Substitutions in a minibinder against the pierisin lectin domain

The site on this ricin B-type lectin domain of pierisin, from Pieris brassicae, mixes acidic and basic side chains with aromatic and aliphatic ones across strands and loops. A binder faces the problem of covering such a surface while compensating the polar groups that lose their water. All structures and binding outcomes here were computed, and none was measured experimentally.

Target sequence: GEFMIESIKDKNSFLDLSKNVNGGIIHSNVYSGGDNQIWVFSYDDNKKAYKIKSYQNSSLYLSWDSNASSKEIILRGYTNSGSNNQYWQIEQTGKNYRLRNLLNLNMIITAQDKSSAFGGKEVIVNTEISNSNTKSSQEWNII

Starting binder, a helical design of 64 residues: MTEKEAKRVSDFRRLLRAKAKRAAENPGEREEIYAAMREHVGTFRERYPELYERPKEALAEARR

Backbone model:
Amino acid sequence: GEFMIESIKDKNSFLDLSKNVNGGIIHSNVYSGGDNQIWVFSYDDNKKAYKIKSYQNSSLYLSWDSNASSKEIILRGYTNSGSNNQYWQIEQTGKNYRLRNLLNLNMIITAQDKSSAFGGKEVIVNTEISNSNTKSSQEWNII
Amino acid sequence: MTEKEAKRVSDFRRLLRAKAKRAAENPGEREEIYAAMREHVGTFRERYPELYERPKEALAEARR
Repeated sequence: GEFMIESIKDKNSFLDLSKNVNGGIIHSNVYSGGDNQIWVFSYDDNKKAYKIKSYQNSSLYLSWDSNASSKEIILRGYTNSGSNNQYWQIEQTGKNYRLRNLLNLNMIITAQDKSSAFGGKEVIVNTEISNSNTKSSQEWNII
Repeated sequence: MTEKEAKRVSDFRRLLRAKAKRAAENPGEREEIYAAMREHVGTFRERYPELYERPKEALAEARR
């Protein structure tokens, strides 16, 4: 199905493909009504995880930009590779969700306060936050 | 109305219903969520002015 992914930390903030290009940074941004804030979820029975592609550009998948030599924590829209960094396990936490990367299930999509280069706010992968005051940065409403 | 336009209205109505549900479940956040919903209606009106009347109707329903 086709969904928007709203931050629980920031009520006016949605996962957003910042540029319609291969490698475009994923950040969060205020609601725009644009196709770049709509995501298409497809479940893979073998991986037991979802691929999540942009409605704006169906060739670009939500991907952790992992690199063993660079300690990357950035999310980008990349073309399909079949690699685990493009697969997400969706974990329900009460009425909210966390998105865990299949390459390393300890890495969770996390909203940040820091401004992005594209007018929104940074979104990264980070290890689990259990502090009751800040855990909402890793929680999303899937609409 | 085109299929794409129908999808945009449907997605927007779903957004407003989801936010109304969140407001009902979290009374302490209600005013903040309602403010966000009004902002979303304004944004939708500006971007898709030809479809505006349906978002206004959906907002009214969501607030009941």

Each mutant was made from the running best and compared with it. The first was H40Y, in helix 2, where the histidine lay against target Y31. With H40Y, the binder was predicted to grip the target far worse. No reliable pose emerged, so crowding by the larger ring in these surroundings was only a possibility.

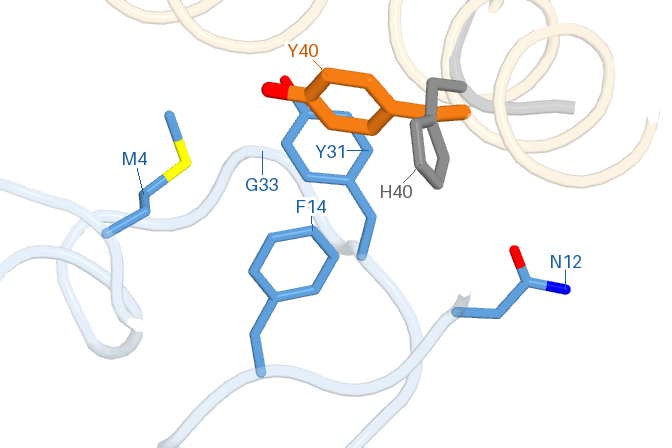
H40Y overlaid on the earlier pose near target M4, N12, F14, Y31 and G33, with the old side chain gray, the new one orange and target residues blue. Only one of the repeated predictions is pictured each time, with dashes for its possible hydrogen bonds; some don't hold up in repeat predictions, and the text doesn't count them.

A18K/E25F changed two helix 1 residues: A18 touched target I143, and E25 formed a salt bridge with target K95. The model reported severely impaired binding and could not place the binder with confidence. A charge beside isoleucine, or a ring replacing an acid, might have been responsible.

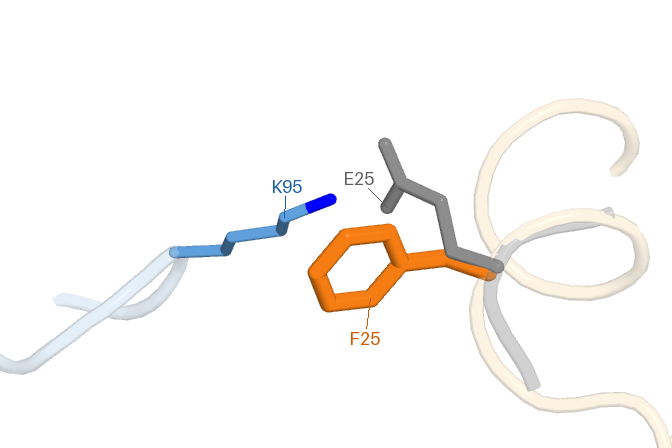
E25F overlaid on the earlier pose beside target K95.

K7A/E25G/E32S replaced the salt-bridge partners of target E2, K95 and K11, respectively; binder K7 also touched target Y55. These substitutions were expected to weaken the complex greatly. The docking became uncertain, perhaps because several charge pairs disappeared together.

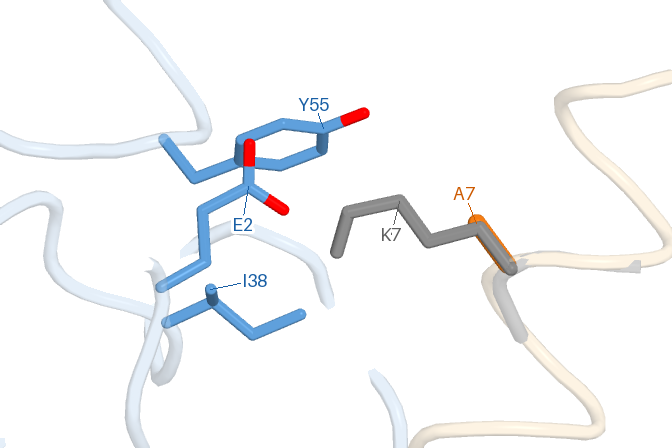
K7A overlaid on the earlier pose near target E2, I38 and Y55.

G42A added a methyl group to a helix 2 position with no lasting target contact. The modelled association deteriorated sharply, leaving no dependable pose. The contacts did not explain this.

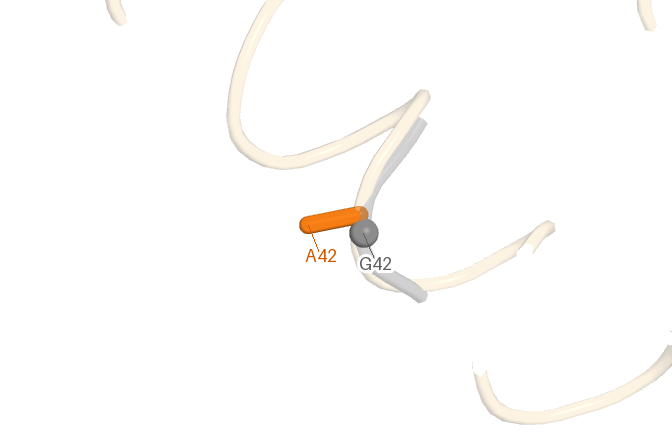
G42A overlaid on the earlier pose, with no target residue close enough to draw.

D11R reversed a charge in helix 1, where the aspartate grazed target M4 and I38. This binder was predicted to grip better and became the running best. Its arginine paired with target E2 and rested on target I38, although binder K7 stopped packing against target Y55. A long, positive side chain probably suited this acidic neighbourhood better than a short, negative one.

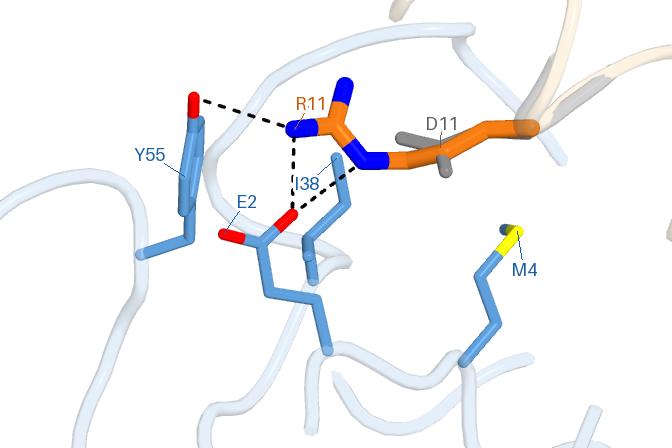
D11R near target E2, M4, I38 and Y55.

R8H/I33W/Y48K altered a helix 1 salt bridge to target D35, a helix 2 contact with target K11, and a loop residue's hydrogen bond to the backbone of target G33. The model indicated greatly impaired binding, with no trustworthy pose. Lost polar contacts or the bulk of tryptophan could each have contributed.

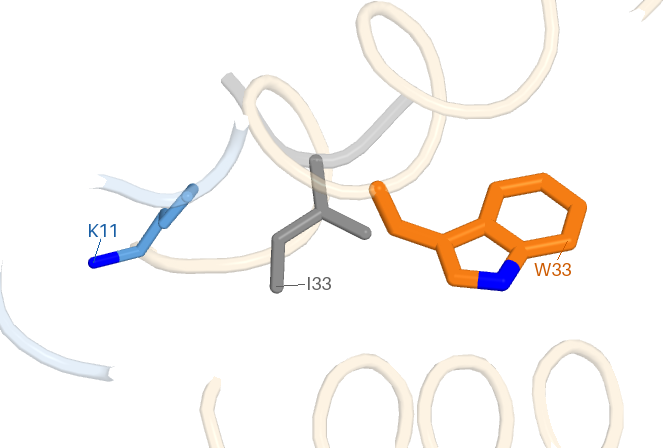
I33W overlaid on the earlier pose beside target K11.

K19Y/H40Y/T43V spanned helices 1 and 2. Binder K19 had paired with target E6 and bonded to the backbone of target K11; H40 touched target N12, F14 and Y31; and T43 touched target Y31 and S32. The combination was expected to strengthen the complex and was carried forward.

Y19 packed against and hydrogen-bonded to target E6, which also gained a salt bridge from binder R22. Y40 and V43 preserved the earlier packing, and Y40 added a hydrogen bond to target N12, while binder I33 lost touch with target K11. Since H40Y alone had fared badly in the starting design, its effect apparently depended on the other substitutions present.

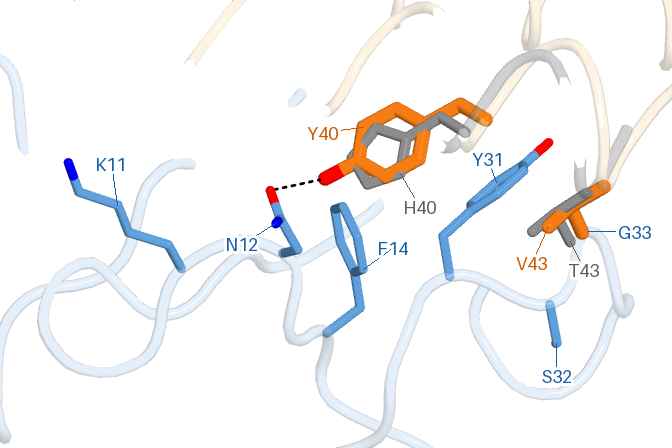
H40Y/T43V near target K11, N12, F14, Y31, S32 and G33.

E25Y/V43K replaced the acid paired with target K95 and the valine against target Y31 and S32. The predicted association deteriorated markedly. Y25 only brushed target K95, and K43 kept target Y31 but lost target S32. A long, charged side chain may have fitted this loop less well than a compact one.

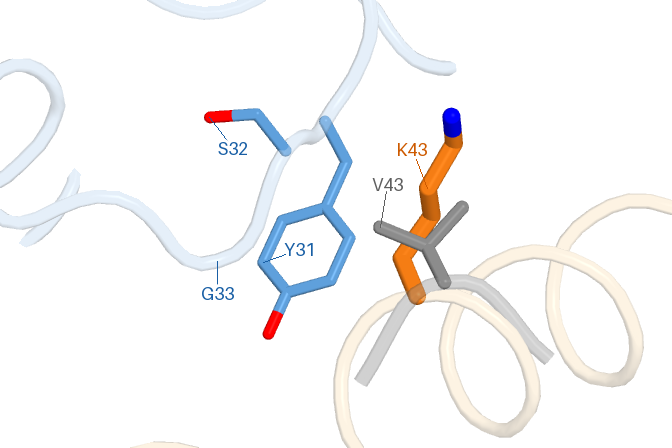
V43K near target Y31, S32 and G33.

F12Q put an amide in place of the helix 1 ring that rested on target Y31. The computed grip was far worse, and the binder found no convincing placement. This single substitution suggested that the phenylalanine mattered, through aromatic packing on the target, support of the binder's own fold, or both.

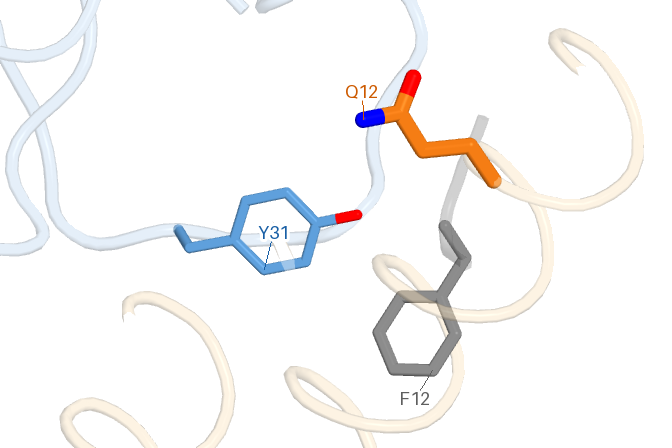
F12Q beside target Y31.

A18V/E25G/E32S enlarged the residue on target I143 and removed the acids paired with target K95 and K11. The model returned essentially unaltered binding, so the running best stayed. V18 still touched target I143, while both salt bridges vanished. Those pairs seemed dispensable here, unless valine compensated for their loss.

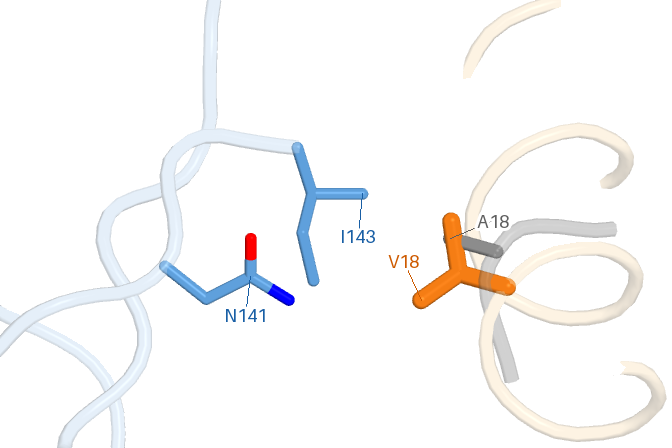
A18V near target N141 and I143.

R14K/E25D/V43R changed the helix 1 arginine bonded to the backbone of target E2, the partner of target K95, and the valine on target Y31 and S32. The set was expected to weaken the complex substantially. K14 and D25 made only glancing contacts, and R43 lay against target V30 and Y31. Binder A18, E29 and R47 also lost interactions, suggesting that the shorter reach at 14 and 25, or the bulk at 43, had shifted the interface.

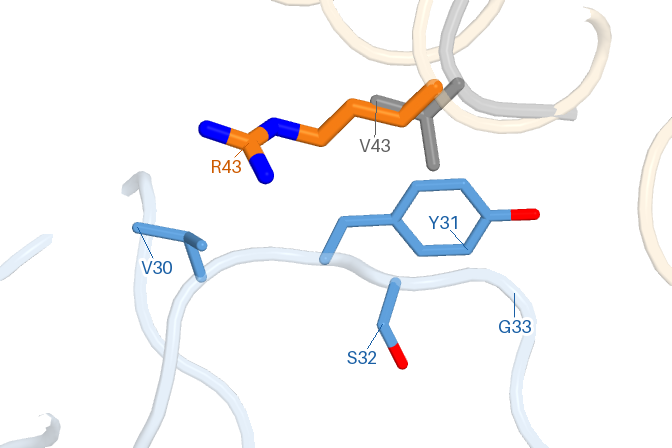
V43R near target V30, Y31, S32 and G33.

L15I/Y19R altered the helix 1 leucine touching target F14, Y31 and I143, and the tyrosine on target E6. The association seemed much poorer in the prediction. R19 formed a salt bridge with target E6, but I15 exchanged the leucine's contacts for target M4, and binder R22 sat near the like charge of target K11. Isoleucine branches closer to the backbone, which plausibly spoiled the fit, though its effect was not isolated.

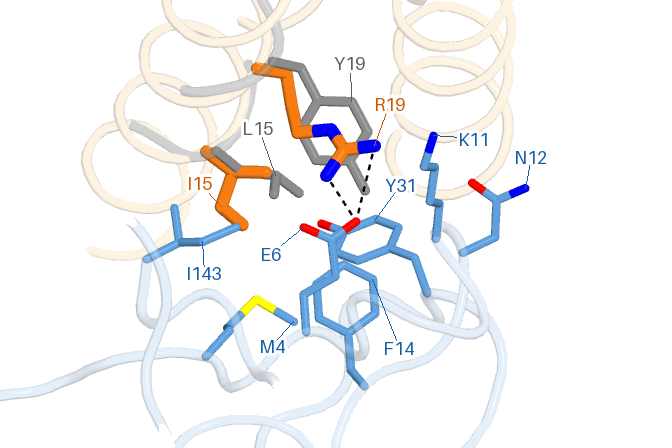
L15I/Y19R near target M4, E6, K11, N12, F14, Y31 and I143.

A36M lengthened a helix 2 residue that skimmed target N12. The binder was predicted to grip about the same, and the substitution was not kept. Methionine reached target K11 and N12, but covering these polar loop residues probably offered little hydrophobic reward.

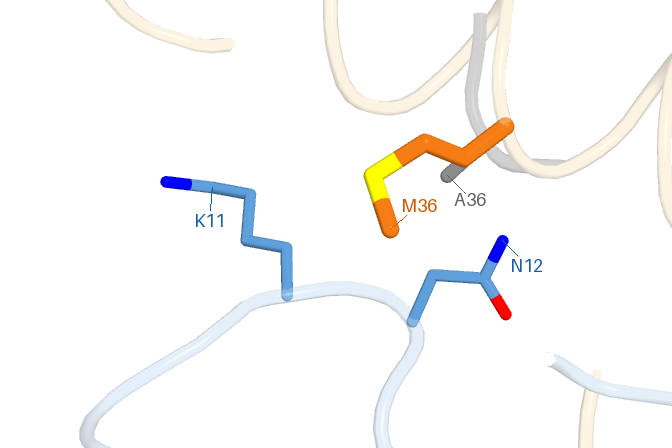
A36M near target K11 and N12.

R11M/R22L/F44S replaced the arginines paired with target E2 and E6, and a helix 2 ring that grazed target Y31. The model showed heavily impaired binding. M11 packed against target E2, F3, M4 and I38, and S44 hydrogen-bonded to target Y31, but L22 made no lasting contact and binder F12 lost target Y31. The new contacts apparently could not replace the salt bridges and aromatic packing.

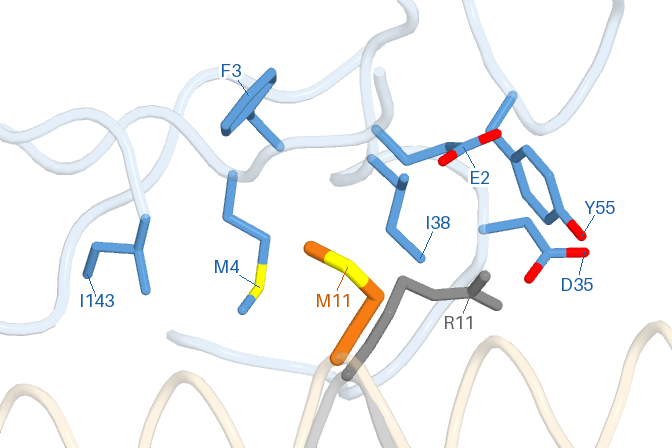
R11M near target E2, F3, M4, D35, I38, Y55 and I143.

P55N/R63M changed two helix 3 residues, neither in regular contact with the target. The pair was expected to strengthen the complex, and this mutant became the running best. Neither new residue engaged the target. Binder E39 replaced Y40 as the hydrogen-bond partner of target N12, and binder E29 lost its salt bridge to target K11. These shifts did not explain the gain, though an indirect effect through the fold was conceivable.

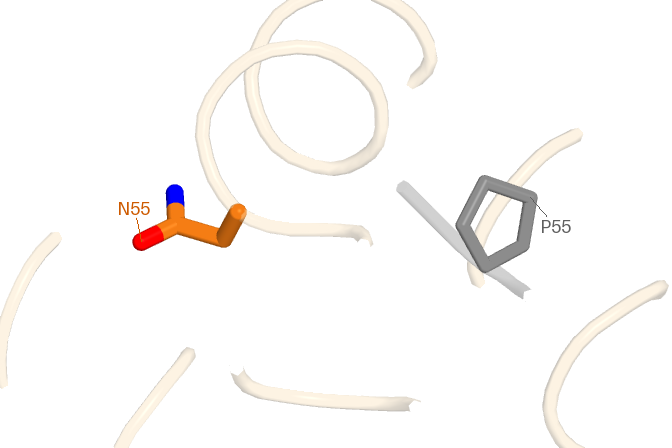
P55N, with the old binder overlaid on the new pose and no target residue close enough to draw.

K4R/F44W enlarged a helix 1 lysine that brushed target D35 and Y55, and the ring that grazed target Y31. The modelled association seemed to hold, and the running best was unchanged. R4 paired with target D35, while W44 still scarcely reached target Y31. The salt bridge may have added little because water competes for charges at an interface's edge.

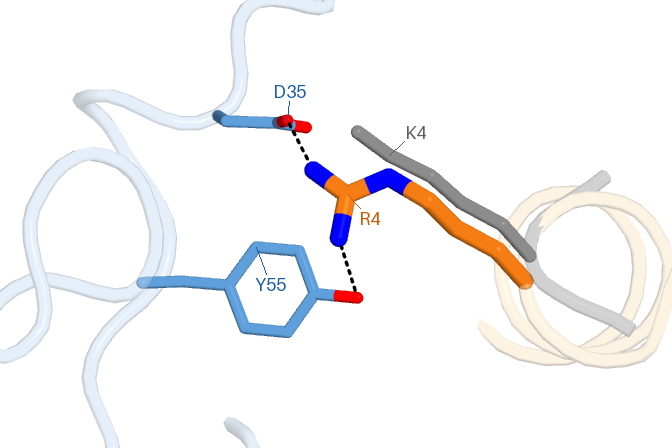
K4R near target D35 and Y55.

The best design overall carried D11R/K19Y/H40Y/T43V/P55N/R63M and was predicted to bind far better than the start, in a confidently modelled pose.

Final sequence: MTEKEAKRVSRFRRLLRAYAKRAAENPGEREEIYAAMREYVGVFRERYPELYERNKEALAEAMR

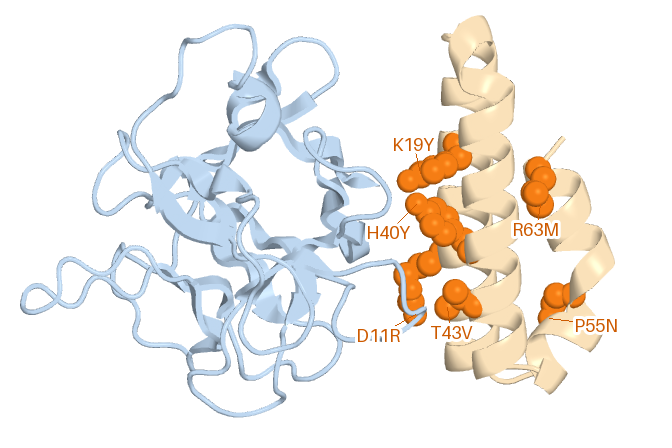
The final complex, with the target pale blue, the binder pale orange and side chains that differ from the start as orange spheres.

The predictions favored a hydrophobic centre, with binder F12 on target Y31, L15 across target F14, Y31 and I143, and alanine or valine at binder position 18. Tyrosines at binder positions 19 and 40 were favored together with a compact valine at 43. Around this centre, the target's acids were met by positive side chains, most clearly binder R11 at target E2. The best design also retained binder R8 and R22 at target D35 and E6, and hydrogen bonds from binder R14, R47 and Y48 to the target backbone, though none of these was tested alone.

The predictions argued against glutamine at binder position 12 and, in the starting design, against G42A or H40Y alone. Evidence from combined substitutions also counted against long basic residues at 43, lysine at 18, isoleucine at 15, and removing the arginines at 11 and 22. The binder's acids at 25 and 32 appeared more negotiable, and extra contacts from positions 4 and 36 brought no clear predicted benefit.